A nanobody against a SUKH superfamily protein

The chemical problem at this site is to satisfy polar and nonpolar groups that lie side by side. On the target, a SUKH superfamily protein from Cytophagales, a helix presents serine, glutamine and glutamate next to small aliphatic side chains, while nearby loops and strands supply aromatic rings and charges. A binder must cover the nonpolar surface while compensating the polar groups for the water it displaces.

Target sequence: MDKTWLEPWGVVSESQKAAIKNQLQAEITLYHPLFEEQLEPIGRSFASDDVLFLREGGKLAVVHLTWSGPGDDEYPLTEFFSTWSEFASKKMALDNLSY

Starting nanobody: QVQLAETGGGLVQPGGARTLSCAASESISSFDAMGWYRQAPGKPRELVAEILNDGTTYYGDSLKGRFTISRDNAANTVNLQMNNLAPEDTALYYCNADRFLRYGIHTYWGQGTQVTVSS

A model of the two together, with the target as the first chain:
Amino acid sequence: MDKTWLEPWGVVSESQKAAIKNQLQAEITLYHPLFEEQLEPIGRSFASDDVLFLREGGKLAVVHLTWSGPGDDEYPLTEFFSTWSEFASKKMALDNLSY
Amino acid sequence: QVQLAETGGGLVQPGGARTLSCAASESISSFDAMGWYRQAPGKPRELVAEILNDGTTYYGDSLKGRFTISRDNAANTVNLQMNNLAPEDTALYYCNADRFLRYGIHTYWGQGTQVTVSS
């Protein structure tokens, strides 16, 4: 997927994907909206702990990983986007302006 | 403070070759991964190559097998051998290094070295 990234957002490396997947598994609990979802990390902010995940059907989620133990129905904080364009305009562009 | 320094950039003719080196202020074995990224004018930064502490390597899809990443423990560098260079390889090349800490992924970046391929 050849997406246009704005700093501080960028692509994840293969080793970063592995670390992120392991941590996501540690934080997501039964009560979280993403429980049992198949998620693929496709980008991250290099200025925060935010990770962009590809969900089924081309949908997206930004997860603010805590790098801590298990969360709950609220944590890790998650923002949902239906399309790349929605993520880009509502999250990435705003992060870029404040970067 | 971790410092990464890229060398080996410059002007090169199409079809030419060039080796980039990334020297680190700490042992390269202290990082979980090191790699090379590049950013061409008007384009996003993209992964070129990554080498893990165990020697596993990954390459970006656009390289067509022309680039090789390697570790030189004696020199304490991570090197990128670039062959059969073309104008589309013109970019600012950045070295990076990752530590996978209990509290997050800590990524260090070099300042970049320019590679310019022109006929």

All structures and outcomes here are computed, not measured, with each change judged by how a predictive model rates the interface. Residues are numbered sequentially along each chain, without an antibody numbering scheme. Each trial modifies the best design so far, called the incumbent, and is compared with it.

(1) Y58F+G104S is predicted to bind far worse than the starting design. The binder's Tyr58, in CDR2, rests against target Glu14, and Gly104, in CDR3, grazes target Trp67. The variant removes a hydroxyl from the first position and adds a small polar side chain to the second. It cannot be placed reliably on the target, and the effects of the two changes cannot be separated.

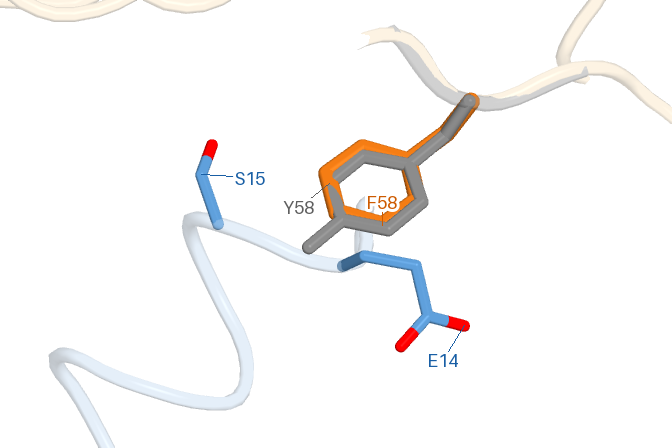
Y58F laid onto the incumbent's pose near target Glu14 and Ser15, with the old side chain gray, the new one orange and target residues blue. Here and below, any dashes link polar atoms that lie close in one sampled model; the text counts only contacts that most of the models share.

(2) L101I+T107N scores far below the incumbent. Within CDR3, Leu101 only brushes target Trp67, whereas Thr107 hydrogen-bonds to target Arg44 and lies against Phe46. Asparagine lacks the methyl group that lets threonine serve both polar and aromatic neighbors. That may matter, but the modelled complex is uncertain and the branching of Ile101 could also be responsible.

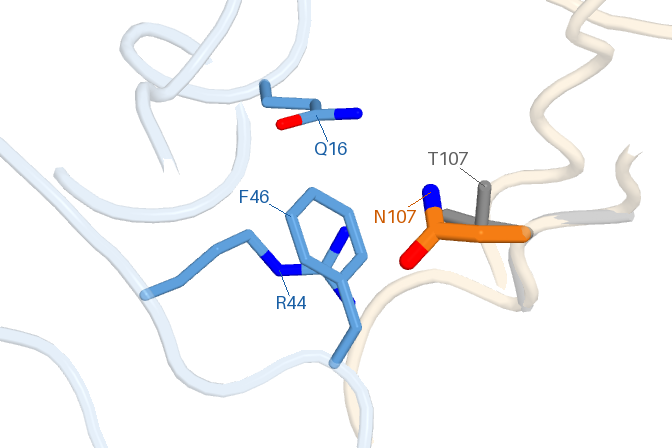
T107N superimposed on the incumbent's pose, with target Gln16, Arg44 and Phe46.

(3) F100W+Y103A is predicted to be strongly deleterious. Phe100 of CDR3 covers Ser15, Gln16 and Ala19 on the target helix, and the binder's Tyr103 just reaches target Trp67. No dependable binding mode emerges. An indole may be too large for the helix face, or losing the ring at 103 may alter the loop.

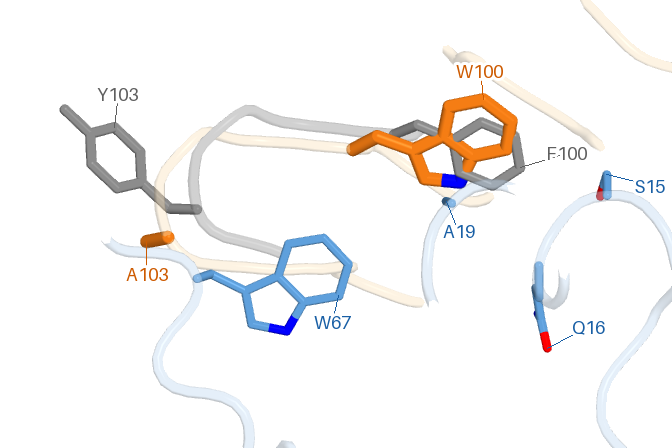
F100W+Y103A with target Ser15, Gln16, Ala19 and Trp67.

(4) G104L is computed to be highly unfavorable. The binder's glycine has only marginal contact with target Trp67, and leucine might seem a natural partner for that ring, yet the variant finds no convincing placement. Glycine fits tight spaces and adopts backbone angles that other residues resist, and CDR3 may depend on either property.

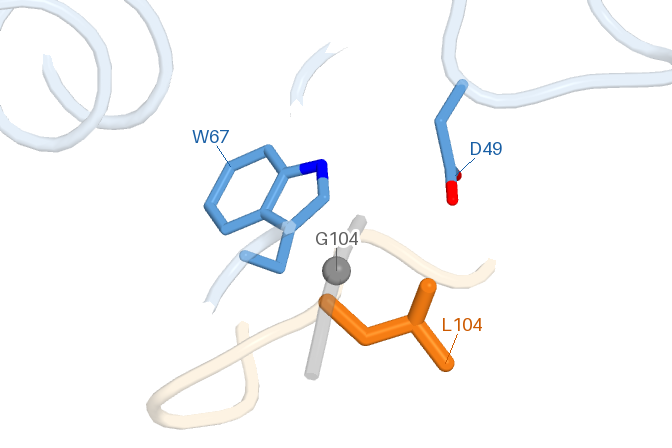
G104L beside target Asp49 and Trp67.

(5) E50H+G104I is expected to hurt binding severely. Glu50 of CDR2 hydrogen-bonds to target Ser13 and Ser15, including the backbone of the latter, an arrangement that an imidazole would struggle to copy. However, the variant has no well-defined pose and also replaces the binder's Gly104, so histidine cannot be blamed on this evidence.

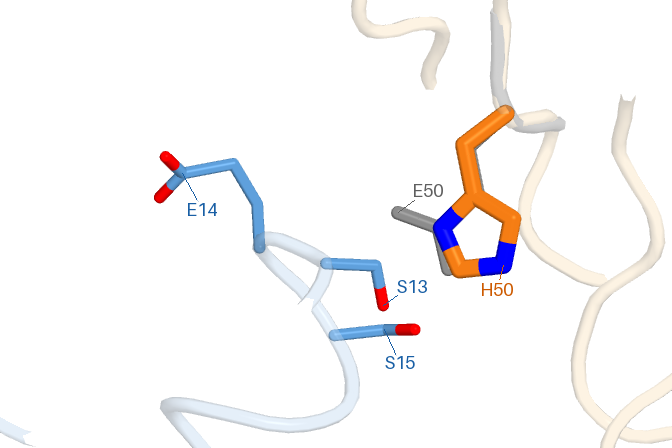
E50H overlaid on the incumbent's pose, with target Ser13, Glu14 and Ser15.

(6) G104Y scores far below the incumbent. An aromatic ring at this CDR3 position could in principle stack on target Trp67, but the prediction no longer settles on a reliable complex. Since tyrosine fares as leucine does, the loss of glycine probably matters more than the nature of its replacement.

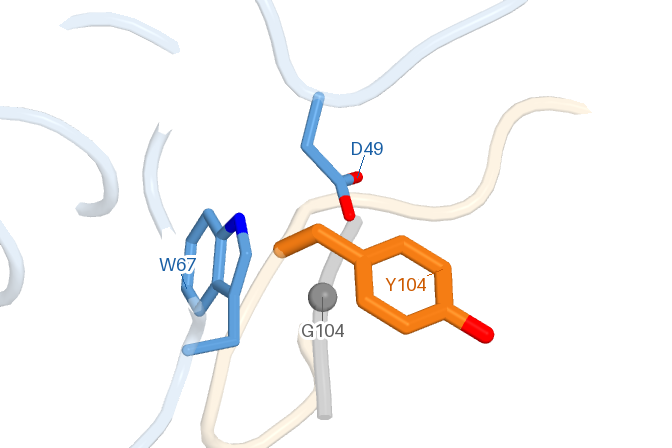
G104Y laid onto the incumbent's pose near target Asp49 and Trp67.

(7) Y58K is predicted to bind much worse. The binder's Tyr58 leans on target Glu14, so lysine offers a complementary charge, but the variant cannot be positioned with confidence. An exposed ion pair often gains little in water, and a flexible chain may be a poor substitute for the flat surface of the ring.

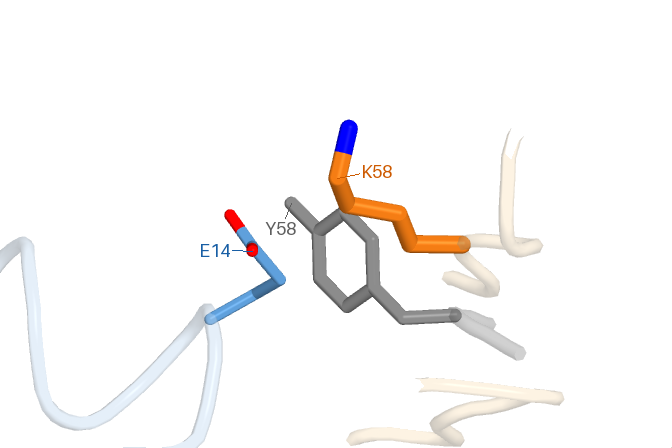
Y58K next to target Glu14.

(8) L52V+Y103N is predicted to bind better, and both changes pass into the new incumbent. In CDR2, Leu52 lies against target Ser15, which the shorter valine hardly reaches. In CDR3, Asn103 keeps the glancing contact of tyrosine with target Trp67 and adds another with Asp49. These faint contacts do not explain the gain, and neither change is tested alone.

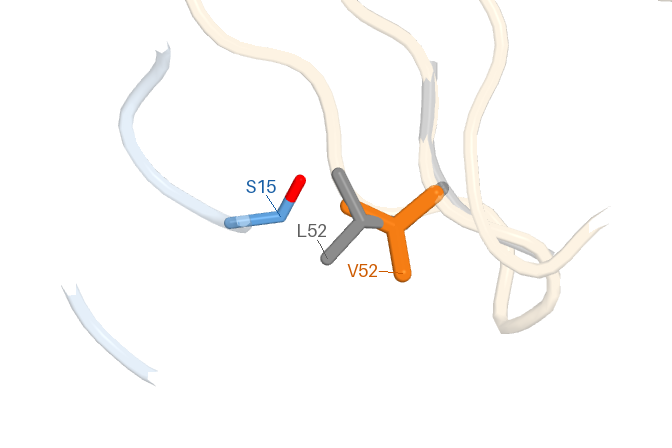
L52V beside target Ser15.

(9) E50T+L101F is computed to be very unfavorable. In the incumbent, the binder's Glu50 hydrogen-bonds to target Ser13 and Ser15 and to the backbone of Glu14 and Ser15. Threonine is uncharged and probably too short to reach them all. With no trustworthy pose, a cost from the bulkier Phe101, where leucine skims target Trp67, remains possible as well.

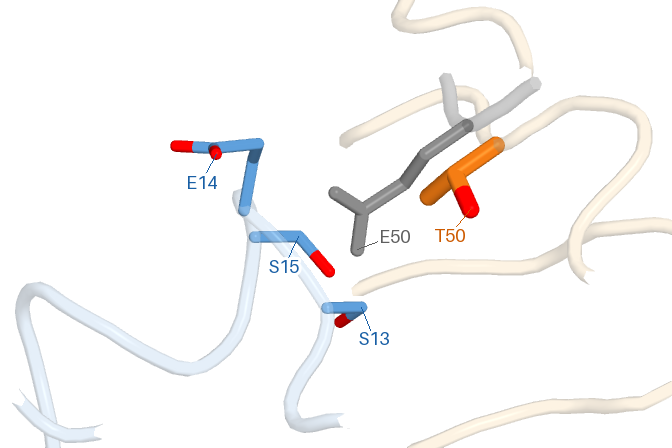
E50T with target Ser13, Glu14 and Ser15.

(10) D98L is predicted to be deleterious. Asp98 of CDR3 both contacts target Gln16 and hydrogen-bonds to it, and leucine preserves only the packing. Elsewhere, the binder's Phe100 loses its contact with Gln16, and the backbone of Ile105 loses a hydrogen bond to target Arg44. In this background, polar interactions appear to be surrendered without compensation.

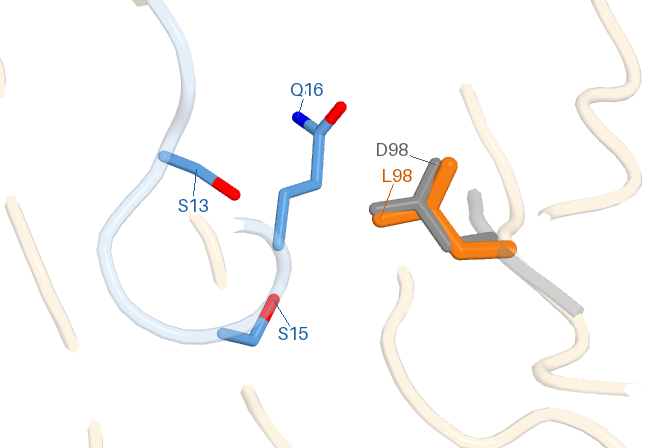
D98L with target Ser13, Ser15 and Gln16.

(11) F100Y scores below the incumbent. The new CDR3 tyrosine forms a hydrogen bond to target Ser15 and still rests on that residue, but it no longer covers Gln16 and Ala19 as phenylalanine does. Here the added hydroxyl seems to be accommodated at the expense of ring packing along the helix.

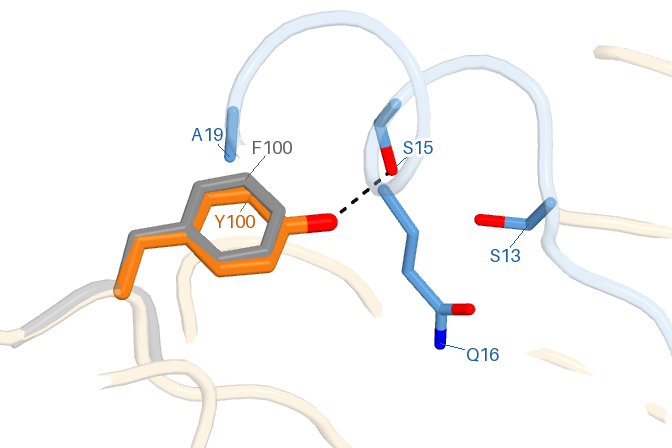
F100Y with target Ser13, Ser15, Gln16 and Ala19.

(12) N96I+F100Y is expected to hurt binding. At CDR3 position 96, isoleucine, like asparagine, scarcely meets target Gln16. The binder's Tyr100 hydrogen-bonds to the side chain and backbone of target Ser15 and lies over Ser15 and Ala19, while framework Tyr37 gains a hydrogen bond to the backbone of target Val11. These additions do not suffice, perhaps because the ring at 100 still misses Gln16.

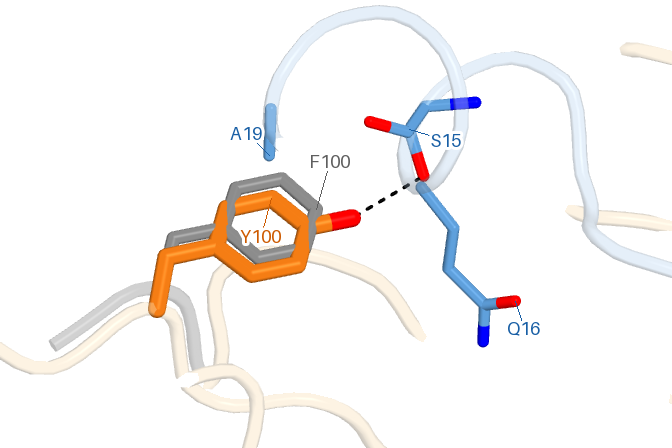
F100Y against target Ser15, Gln16 and Ala19.

(13) N103D+I105W is predicted to bind far worse. Ile105 of CDR3 nestles among target Gln16, Ala19, Ile20, Arg44 and Trp67, with its backbone hydrogen-bonded to Arg44. Tryptophan may overfill that space, and the binder's Asp103 would bring a negative charge near target Asp49. Both explanations are conjectural, since the variant's placement is unresolved.

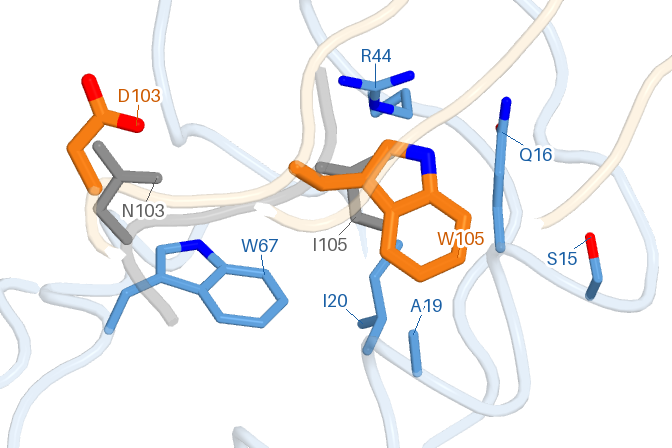
N103D+I105W superimposed on the incumbent's pose, with target Ser15, Gln16, Ala19, Ile20, Arg44 and Trp67.

(14) N96I+D98L is predicted to be beneficial, and the pair is carried forward. The binder's Leu98 sits against target Gln16 without the hydrogen bond of aspartate, and position 96 shifts its slight contact from Gln16 to target Phe46. The backbone bond from Ile105 to target Arg44 is again lost, but framework Tyr37 now hydrogen-bonds to Gln16 and to the backbone of target Val11. Only Ile96 distinguishes this variant from that of trial 10, so the effect of Leu98 depends on its neighbor. Plausibly, the two aliphatic residues together allow Tyr37 to take over as the polar partner of Gln16.

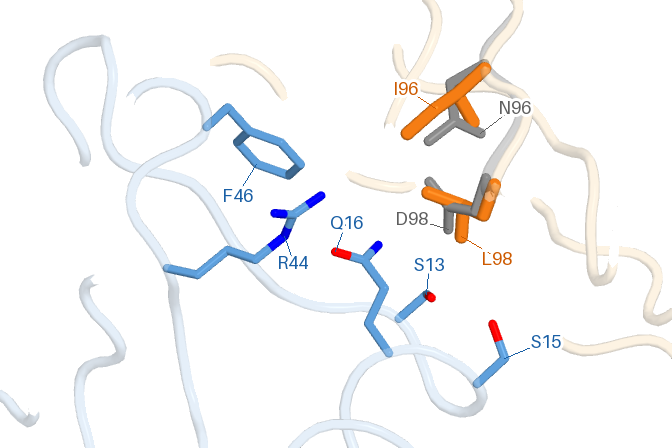
N96I+D98L with target Ser13, Ser15, Gln16, Arg44 and Phe46.

(15) L98Y+I105M scores far below the new incumbent. The binder's Leu98 adjoins target Gln16, and Ile105 now contacts target Ala19, Ile20 and Trp67. The variant yields no credible complex. Tyrosine may crowd the region around Gln16, or the flexible methionine may fill the nonpolar patch less well than isoleucine.

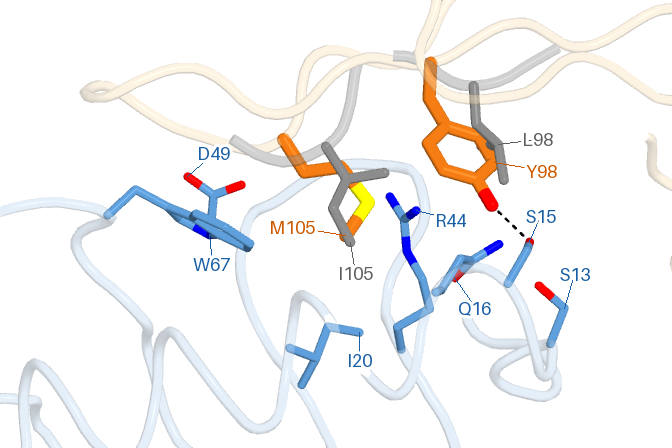
L98Y+I105M with target residues including Gln16, Ile20, Arg44 and Trp67.

(16) E50N+I105F is computed to be strongly unfavorable. Asparagine shortens and neutralizes the CDR2 side chain that bonds to target Ser13 and Ser15, while phenylalanine puts a rigid ring where the binder's Ile105 meets target Ala19, Ile20 and Trp67. Either could be costly, and the predicted geometry is too uncertain to decide between them.

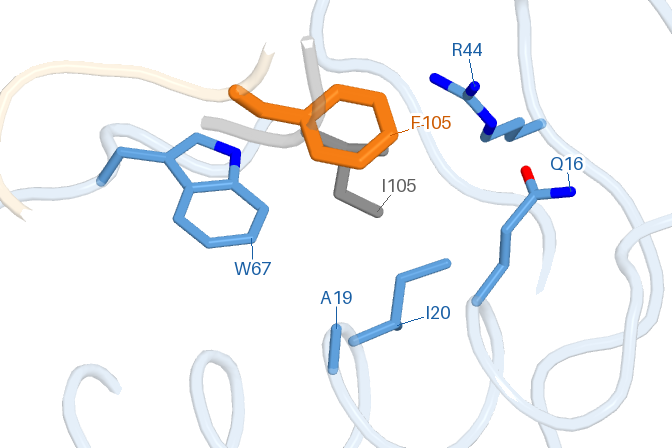
I105F overlaid on the incumbent's pose, with target Gln16, Ala19, Ile20, Arg44 and Trp67.

(17) G104K is predicted to bind much worse. Where glycine merely grazes target Trp67, the CDR3 lysine lies against that ring and forms a salt bridge with target Asp49. Meanwhile, the binder's Phe100 loses its contact with target Gln16. The contacts alone hardly account for so large a decline, but the result agrees with the other replacements at 104 in suggesting that the loop needs glycine.

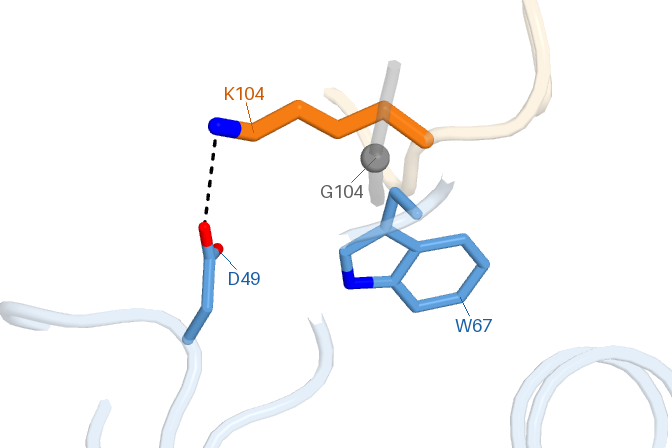
G104K with target Asp49 and Trp67.

(18) F100Y, now made alongside Ile96 and Leu98, is expected to help binding and joins the incumbent. The binder's tyrosine retains the packing of phenylalanine on target Ser15, Gln16 and Ala19 and adds hydrogen bonds to Ser15 and the backbone of Gln16. Glu50 of CDR2 also gains packing against target Ser13. In contrast to trials 11 and 12, the hydroxyl comes at no cost in helix coverage. This variant differs from that of trial 12 only by Leu98, which may let the ring settle in a better position.

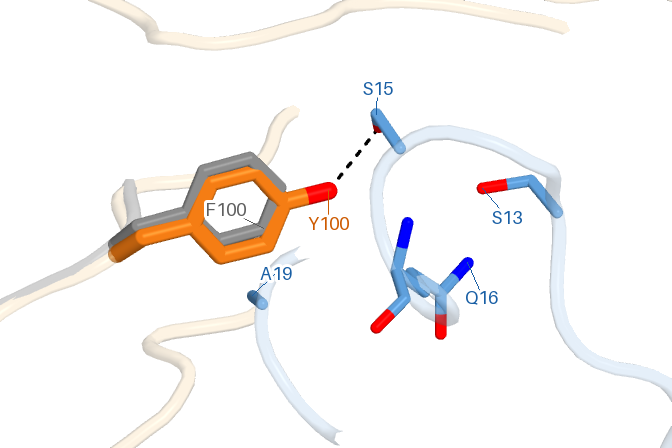
F100Y beside target Ser13, Ser15, Gln16 and Ala19.

(19) I105L is predicted to be highly deleterious. The CDR3 isoleucine contacts target Ile20 and Trp67, whereas leucine keeps Trp67 but exchanges Ile20 for the polar Gln16. The binder also loses the packing of Glu50 on target Ser13 and of Tyr100 on Gln16. Because the two side chains are isomers, the result points to shape, and to branching close to the backbone in particular.

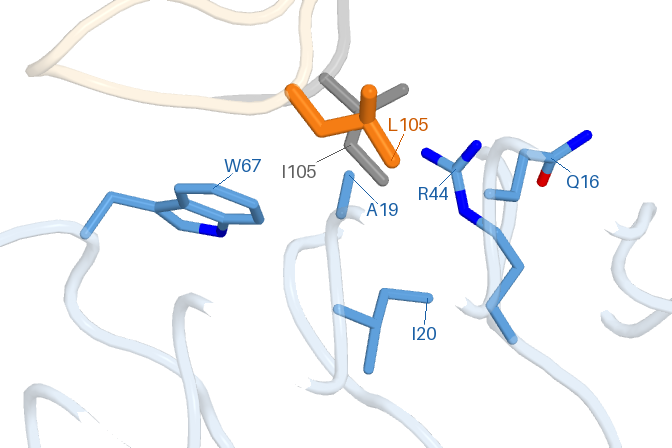
I105L with target Gln16, Ala19, Ile20, Arg44 and Trp67.

The best design overall is that of trial 18, which carries L52V+N96I+D98L+F100Y+Y103N. It is predicted to bind far better than the starting nanobody, and its interface is modelled with confidence.

Final sequence: QVQLAETGGGLVQPGGARTLSCAASESISSFDAMGWYRQAPGKPRELVAEIVNDGTTYYGDSLKGRFTISRDNAANTVNLQMNNLAPEDTALYYCIALRYLRNGIHTYWGQGTQVTVSS

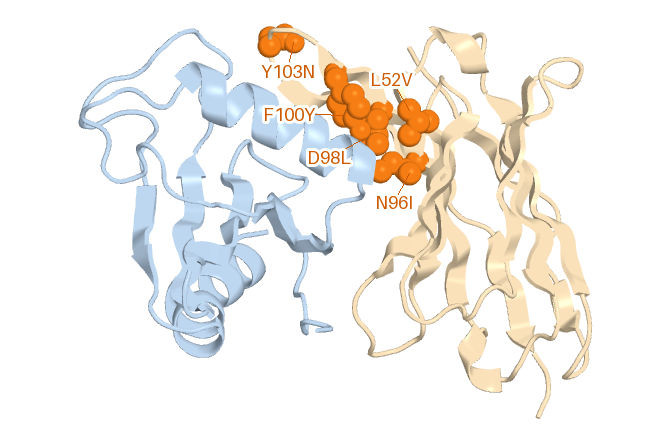
The whole final complex, with the target pale blue, the binder pale orange and the side chains that differ from the start as orange spheres.

The predictions favor a binder that meets the target segment from Val11 to Ala19 with hydrogen bonds and close packing together. On the binder, this means a carboxylate at 50 for target Ser13 and Ser15, tyrosine at 58 against target Glu14, and an aromatic ring at 100 along the helix. Aliphatic Ile96 and Leu98 are favored as a pair, with Tyr37 supplying hydrogen bonds to target Val11 and Gln16, and only in that setting does tyrosine outscore phenylalanine at 100. Val52 and Asn103 are also favored jointly, for reasons that remain unclear.

Toward target Ile20 and Trp67, the predictions prefer isoleucine at binder position 105, preceded by glycine at 104. The modelled interface is completed by the binder's Thr107 at target Arg44 and Phe46, and by framework residues that no trial alters: Trp109 on target Phe46, Pro44 on target Trp5, Leu47 on target Ser13, and Arg45 in a salt bridge with target Glu7.

The clearest things to avoid are a side chain at 104, leucine at 105 and lysine at 58, even where a neighboring target charge or ring looks inviting. Replacements of Glu50 or Thr107, and bulkier aromatics such as Tyr98, Trp100, Phe105 or Trp105, also score poorly, although each is seen only alongside another change. In these predictions, a new hydrogen bond or salt bridge tends to help only when the packing on the target helix is preserved.